The target is a bacterial carrier domain-containing protein.

Target sequence: MRLAALPLTPNGKLDRKALPAPDDSAASSQPFEAPCGEVEERLARIWSELLDLPRVGRHDDFFALGGHSLLAVRLIERMRHEDLHADVASIFTAVSLAELARATTRLKEILL

Starting nanobody, numbered sequentially along the chain: EVQLVESGGGLVQAGGSLRLSCVASGIGAHLDRMAWYRQPPGNERDWVATIFRDMTAYADSVKGRFTVSRDNAKNTLYLQMNSLEPEDTATYYCWDVYRKIWGQGTLVTVSS

Predicted starting complex, target first:
């Protein structure tokens, strides 16, 4: 059961915004956690723009959110425009914004 | 606990083909986001390809020659390698991207 944002439906569901989205059986994404640090914040902005989402959390996964190979190319280009560098492998194998950020360096430094 | 075992490596002439397999085994084994890497002699592991759902991505050096695929009923990941070149000589590893598990590797040697 999904419980993204709650609910108030135009449908006139009885005043109880009963929106359970029981996450005990849902393999749902982790709860939202805001990006931490400058690289994560920049990546989150880029991801939200490319994926047309209102926000991106640090545990979100680019490809699980709807990214695909063509968007990944645009991601690389947008990152380069902001002086962010990551190996192509990291783009396709990182499972979260935070993981990609750890593999991302500013143009003049390598973060390990 | 899940384990990955690669097979199908061997000696092949330049221009030849090989098909590598990676079998996932253990309780709860199933393929999710998977990747192939290779480690040329004396070098670091290089990313080769990733597969996730219906998305595939390839390193530029292998595009058009290698194809990653999978058979979920057999929990098996494949790498079809065509038009092999001596520079493709390496130990090939499968990588479970989400579980962070490597296989033990299978050696591919391409002679000129």
């Amino acid at each position: 059961m999904r419980l993204a944002a709650l609910p108030l439906t135009p449908n006139g569901k009885l005043d109880r915004k009963a929106l359970p989205a029981p996450d005990d059986s849902a393999a749902s994404s982790q709860p939202f956690e805001a990006p931490c640090g400058e690289v994560e914040e920049r990546l989150a902005r880029i991801w939200s723009e490319l994926l047309d989402l209102p926000r991106v959390g640090r545990h979100d996964d680019f490809f699980a959110l709807g990214g695909h190979s063509l968007l990944a190319v645009r991601l690389i280009e947008r990152m380069r425009h902001e002086d962010l560098h990551a190996d192509v492998a990291s783009i396709f194998t990182a499972v979260s914004l935070a993981e990609l950020a750890r593999a991302t360096t500013r143009l003049k430094e390598i973060l390990l | 606990e899940v384990q990955l075992v690669e097979s199908g490596g061997g000696l092949v002439q330049a221009g030849g083909s090989l098909r590598l397999s990676c079998v996932a085994s253990g309780i709860g084994a199933h393929l999710d986001r998977m990747a192939w890497y290779r480690q040329p002699p004396g070098n670091e592991r290089d990313w080769v390809a990733t597969i996730f759902r219906d998305m595939t991505a390839y390193a530029d050096s292998v595009k058009g020659r290698f194809t990653v695929s999978r058979d979920n009923a057999k929990n098996t990941l494949y790498l079809q390698m065509n038009s092999l070149e001596p520079e493709d000589t390496a130990t090939y590893y499968c990588w479970d991207v989400y579980r962070k598990i490597w296989g033990q590797g299978t050696l591919v040697t391409v002679s000129s």

All structures and binding outcomes here come from computational prediction, not measurement.

The first trial, R33D, is predicted to be strongly deleterious. In the starting nanobody, R33 of CDR1 forms a salt bridge with target D61, lies against F63 and hydrogen-bonds to the backbone of A94. The variant cannot be placed reliably on the target, plausibly because aspartate brings a negative charge toward D61.

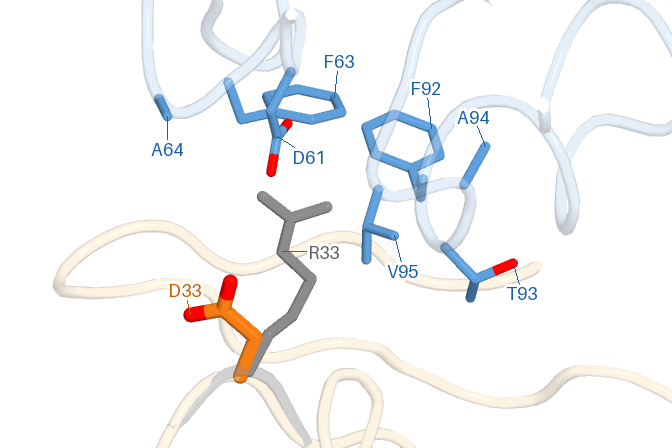
R33D overlaid on the earlier pose near target D61, F63 and A94, with the old side chain gray, the new one orange and target residues blue. These views use one predicted model apiece and draw its polar contacts as dashes; some don't hold up in repeat predictions, and the text doesn't count them.

R33Y+K100T is also predicted to be strongly deleterious. It removes both the R33 salt bridge and the one between K100, in CDR3, and target E99. No dependable binding geometry emerges, and either loss could be responsible.

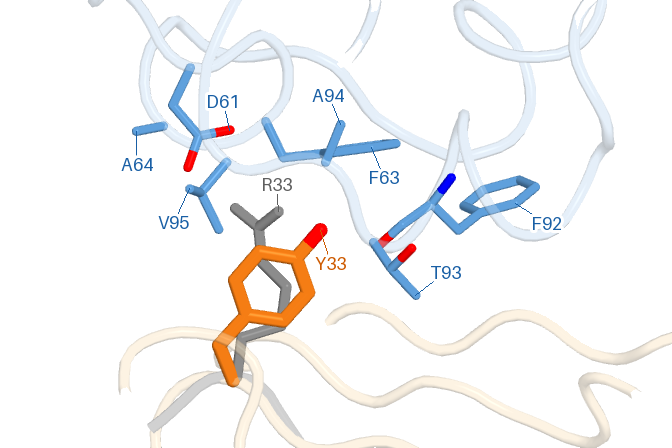
R33Y overlaid on the earlier pose, beside target D61, F63 and A94.

In trial 3, F52I is predicted to be beneficial. This CDR2 position rests against target F63 before and after, while the binder's M55 gains contact with target H68. The smaller, branched side chain may let the loop settle more closely. F52I becomes the incumbent.

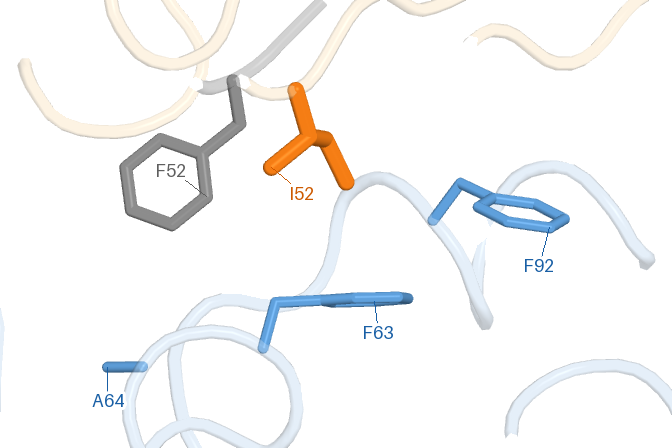
F52I with target F63, A64 and F92.

For V97F+K100Y, the prediction is strongly deleterious. In the incumbent's CDR3, V97 sits against target T93 and K100 pairs with E99. With aromatics at both positions, the complex becomes uncertain. Crowding, the lost charge or both could explain this.

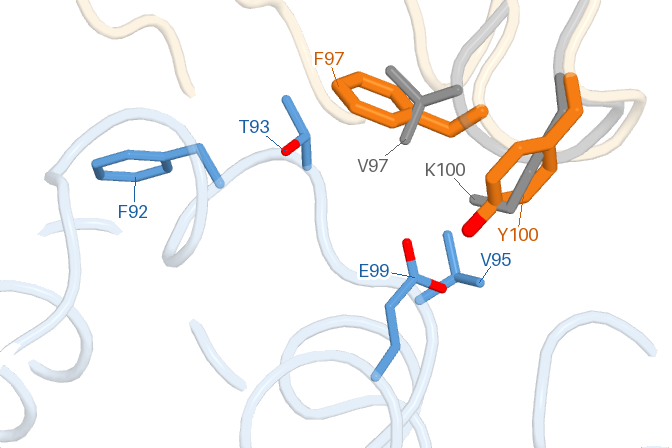
V97F+K100Y overlaid on the earlier pose, near target T93, V95 and E99.

T50I+Y98W is predicted to be neutral. In CDR2, isoleucine keeps threonine's contact with target F92 and adds T93. In CDR3, tryptophan lies against target V95, which tyrosine only grazes. The extra nonpolar contact brings no evident advantage, and the incumbent stays.

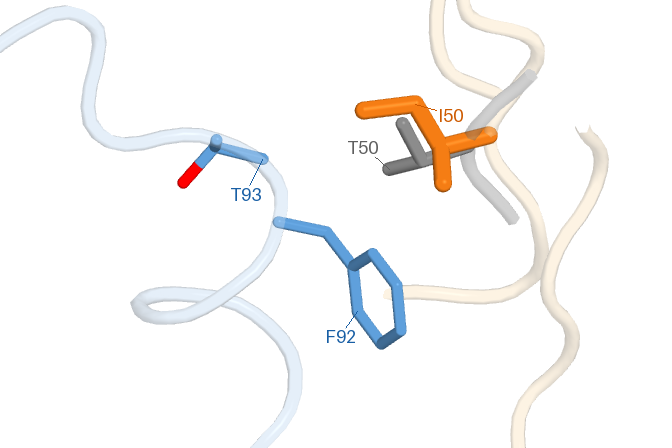
T50I next to target F92 and T93.

Trial 6, R33V+R53F, is predicted to be strongly deleterious. The incumbent's R33 pairs with target D61 and hydrogen-bonds to the backbones of F92 and A94, while its R53, in CDR2, only brushes target F63. The variant has no reliable placement. Valine cannot make those polar bonds, so it is the likelier cause, though the replacements are not separated.

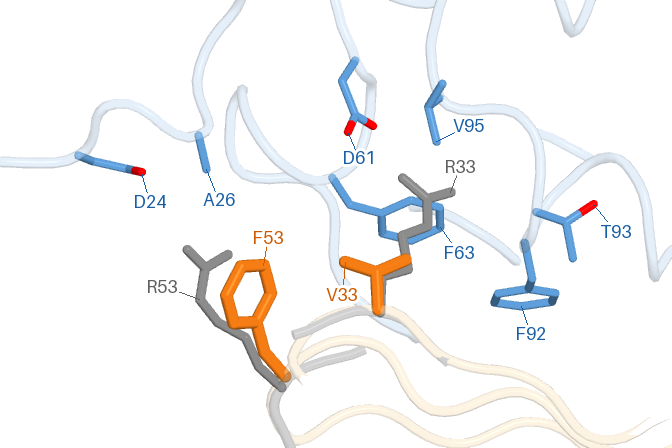
R33V+R53F overlaid on the earlier pose, with target D61, F63 and F92.

A strongly deleterious effect is likewise predicted for R33L+T50L. Leucine at 33 offers nothing to the target's carboxylate or backbone carbonyls, and leucine at 50 adds bulk where threonine meets target F92. The binding geometry is unresolved, so their individual effects remain unknown.

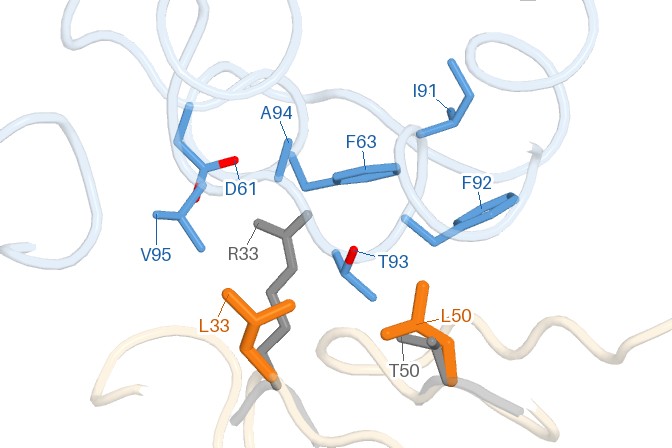
R33L+T50L overlaid on the earlier pose, among target D61, F92 and A94.

R33Q, on its own, is predicted to be strongly deleterious. Glutamine can donate hydrogen bonds, but it is shorter than arginine and cannot form the salt bridge to target D61. Again no convincing complex forms, suggesting that polarity alone is insufficient here.

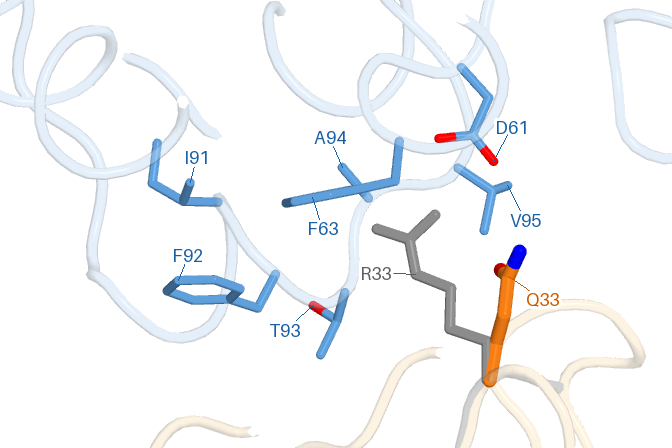
R33Q overlaid on the earlier pose, near target D61, F92 and A94.

Trial 9 makes M55I, which is predicted to be beneficial. The methionine in CDR2 touches target F63, H68, S69 and F92, whereas isoleucine keeps only F63 and H68. The contacts do not explain the gain, although a less flexible side chain may suit this aromatic surface. M55I joins F52I in the incumbent.

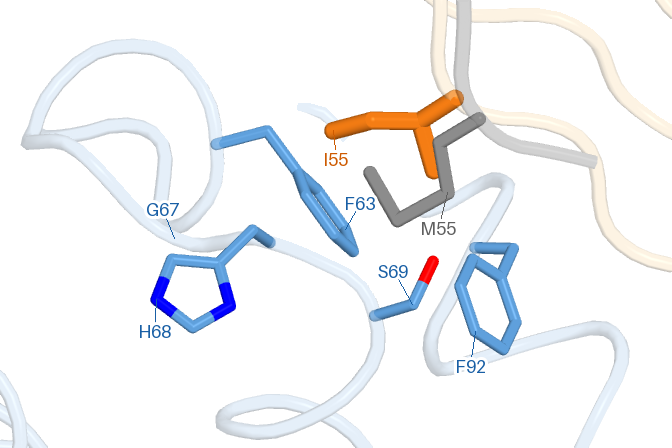
M55I with target F63, H68, S69 and F92.

I52M is predicted to be deleterious. Both side chains lie against target F63 and F92, so the partners are unchanged. Isoleucine's compact, branched shape may simply fit these rings better than a flexible methionine.

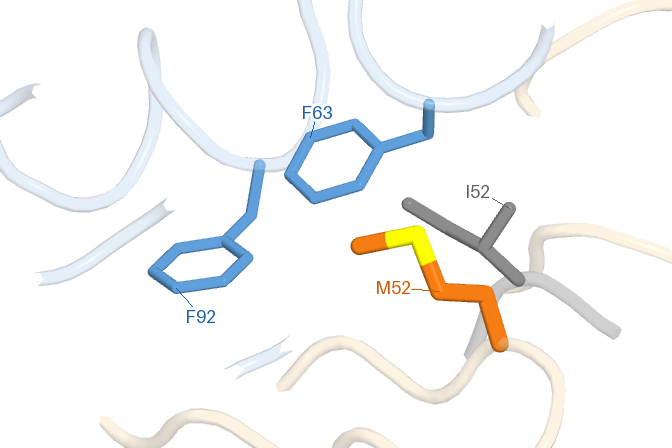
I52M beside target F63 and F92.

The prediction for Y98W alone is neutral. The incumbent's Y98 now hydrogen-bonds to target D61 as well as resting on V95, and tryptophan retains only the V95 contact. That hydrogen bond appears dispensable, or the larger ring compensates for it. The replacement is not kept.

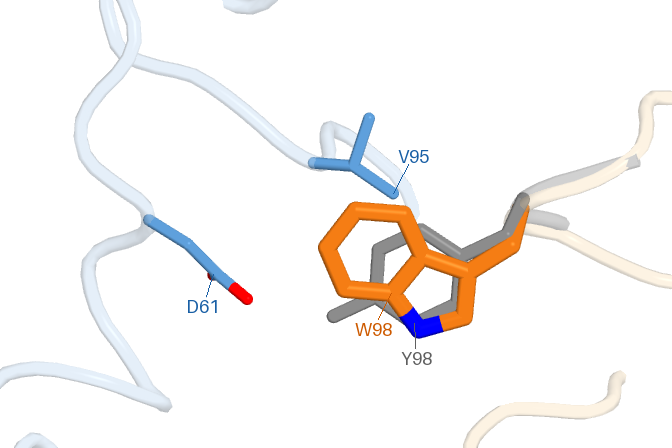
Y98W with target D61 and V95.

In trial 12, R33N is predicted to be strongly deleterious. The incumbent's arginine engages target D61, F63 and the A94 backbone, while the variant has no trustworthy docking position. Asparagine, like glutamine, probably lacks the necessary charge and reach.

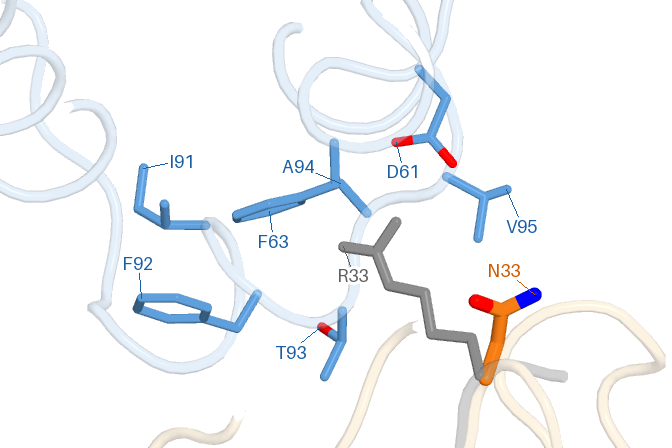
R33N overlaid on the earlier pose, near target D61, F63 and A94.

V97P+Y98N is predicted to be beneficial. Proline preserves valine's contact with target T93, while asparagine gives up tyrosine's hydrogen bond to D61 and only skims V95. Elsewhere, the binder's T50 gains a hydrogen bond to target T93. Proline may stiffen CDR3, or the smaller residue at 98 may allow a closer approach, but neither can be credited alone. Both enter the incumbent.

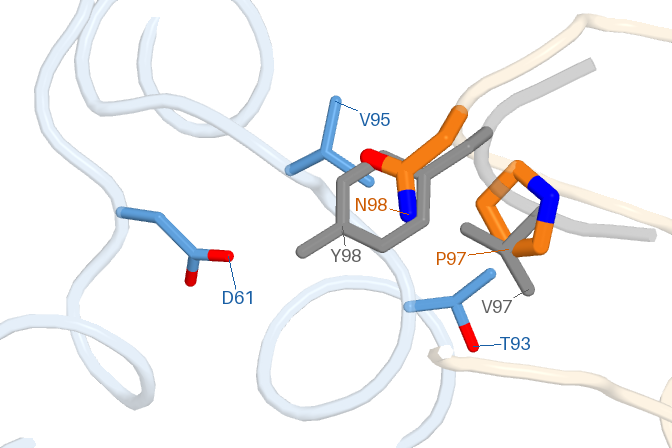
V97P+Y98N with target D61, T93 and V95.

R33K is predicted to be neutral. Lysine retains the salt bridge to target D61, the hydrogen bonds to the F92 and A94 backbones, and the contact with T93. It loses target V95, which the binder's P97 picks up. Together with the earlier replacements, this suggests that the site needs a long, positively charged side chain, not specifically arginine. The incumbent keeps R33.

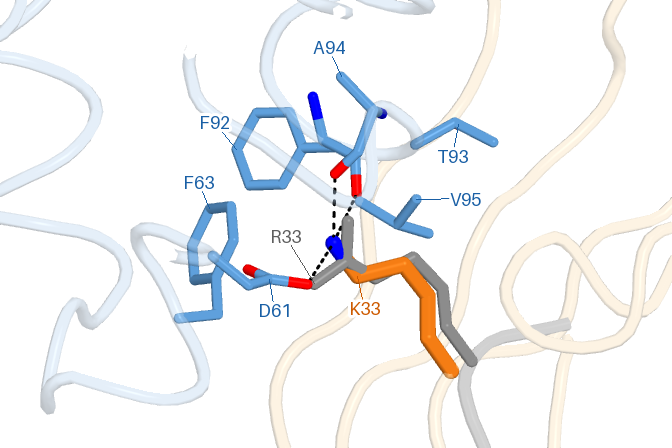
R33K among target D61, F92, T93, A94 and V95.

For I52Q, the predicted effect is strongly deleterious. Isoleucine lies against target F63 and F92, whereas glutamine loses F92 and makes only glancing contact with D61 and F63. The binder's P97 gains target V95, evidently without making up the difference. A polar amide seems poorly suited to this hydrophobic patch.

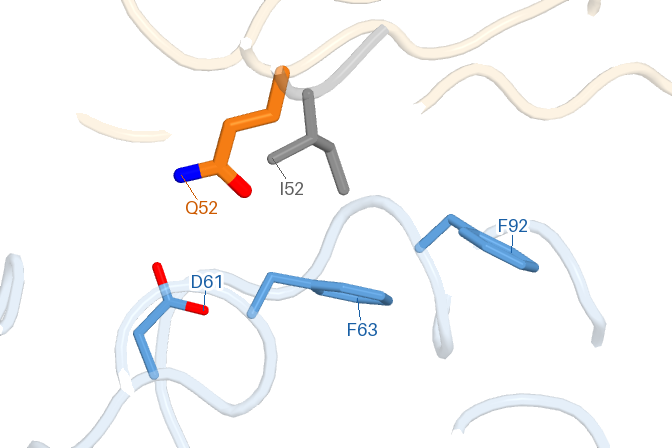
I52Q near target D61, F63 and F92.

I52P is predicted to be strongly deleterious as well. Proline still touches target F63 and F92, so the contacts do not account for the result. Its constrained backbone and missing amide hydrogen may disturb CDR2.

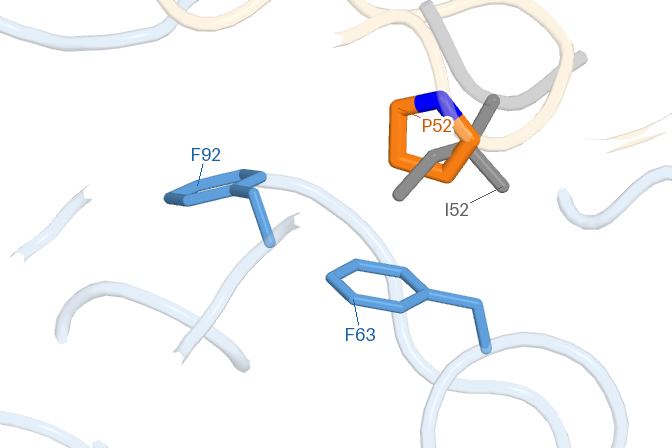
I52P beside target F63 and F92, with the earlier binder overlaid on the new pose.

The best design overall carries F52I+M55I+V97P+Y98N. It is predicted to bind far better than the starting nanobody, and its interface is modelled with confidence.

Final sequence: EVQLVESGGGLVQAGGSLRLSCVASGIGAHLDRMAWYRQPPGNERDWVATIIRDITAYADSVKGRFTVSRDNAKNTLYLQMNSLEPEDTATYYCWDPNRKIWGQGTLVTVSS

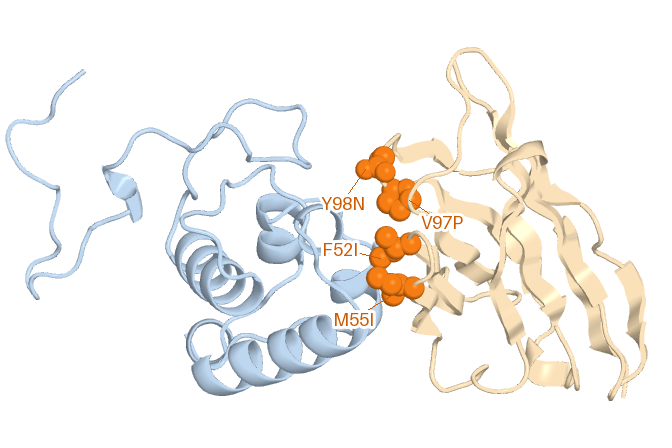
The whole final complex, with the target pale blue, the binder pale orange and the side chains that differ from the start as orange spheres.

The predictions favor, above all, a long cationic side chain at binder position 33, arginine or lysine, to pair with target D61 and hydrogen-bond to the F92 and A94 backbones. Every variant with an acidic or uncharged residue there fares far worse.

Next to this polar anchor, the target's F63, F92 and H68 are best served by compact hydrophobic side chains, with isoleucine preferred at binder positions 52 and 55. At 52, phenylalanine and methionine are less favorable, and glutamine and proline are to be avoided. The binder's T50 touches target F92 and hydrogen-bonds to T93. Binder W47, against target V88 and A89, and binder A57, against F92, extend the nonpolar contact, though neither is tested.

In CDR3, the predictions favor P97 with N98 as a pair, the proline resting on target T93, while a larger ring at 98 adds nothing. The binder's K100 is prudently kept for its salt bridge to target E99, although it is only ever replaced alongside another residue. Throughout, matching charge and shape appears to matter more than adding contacts.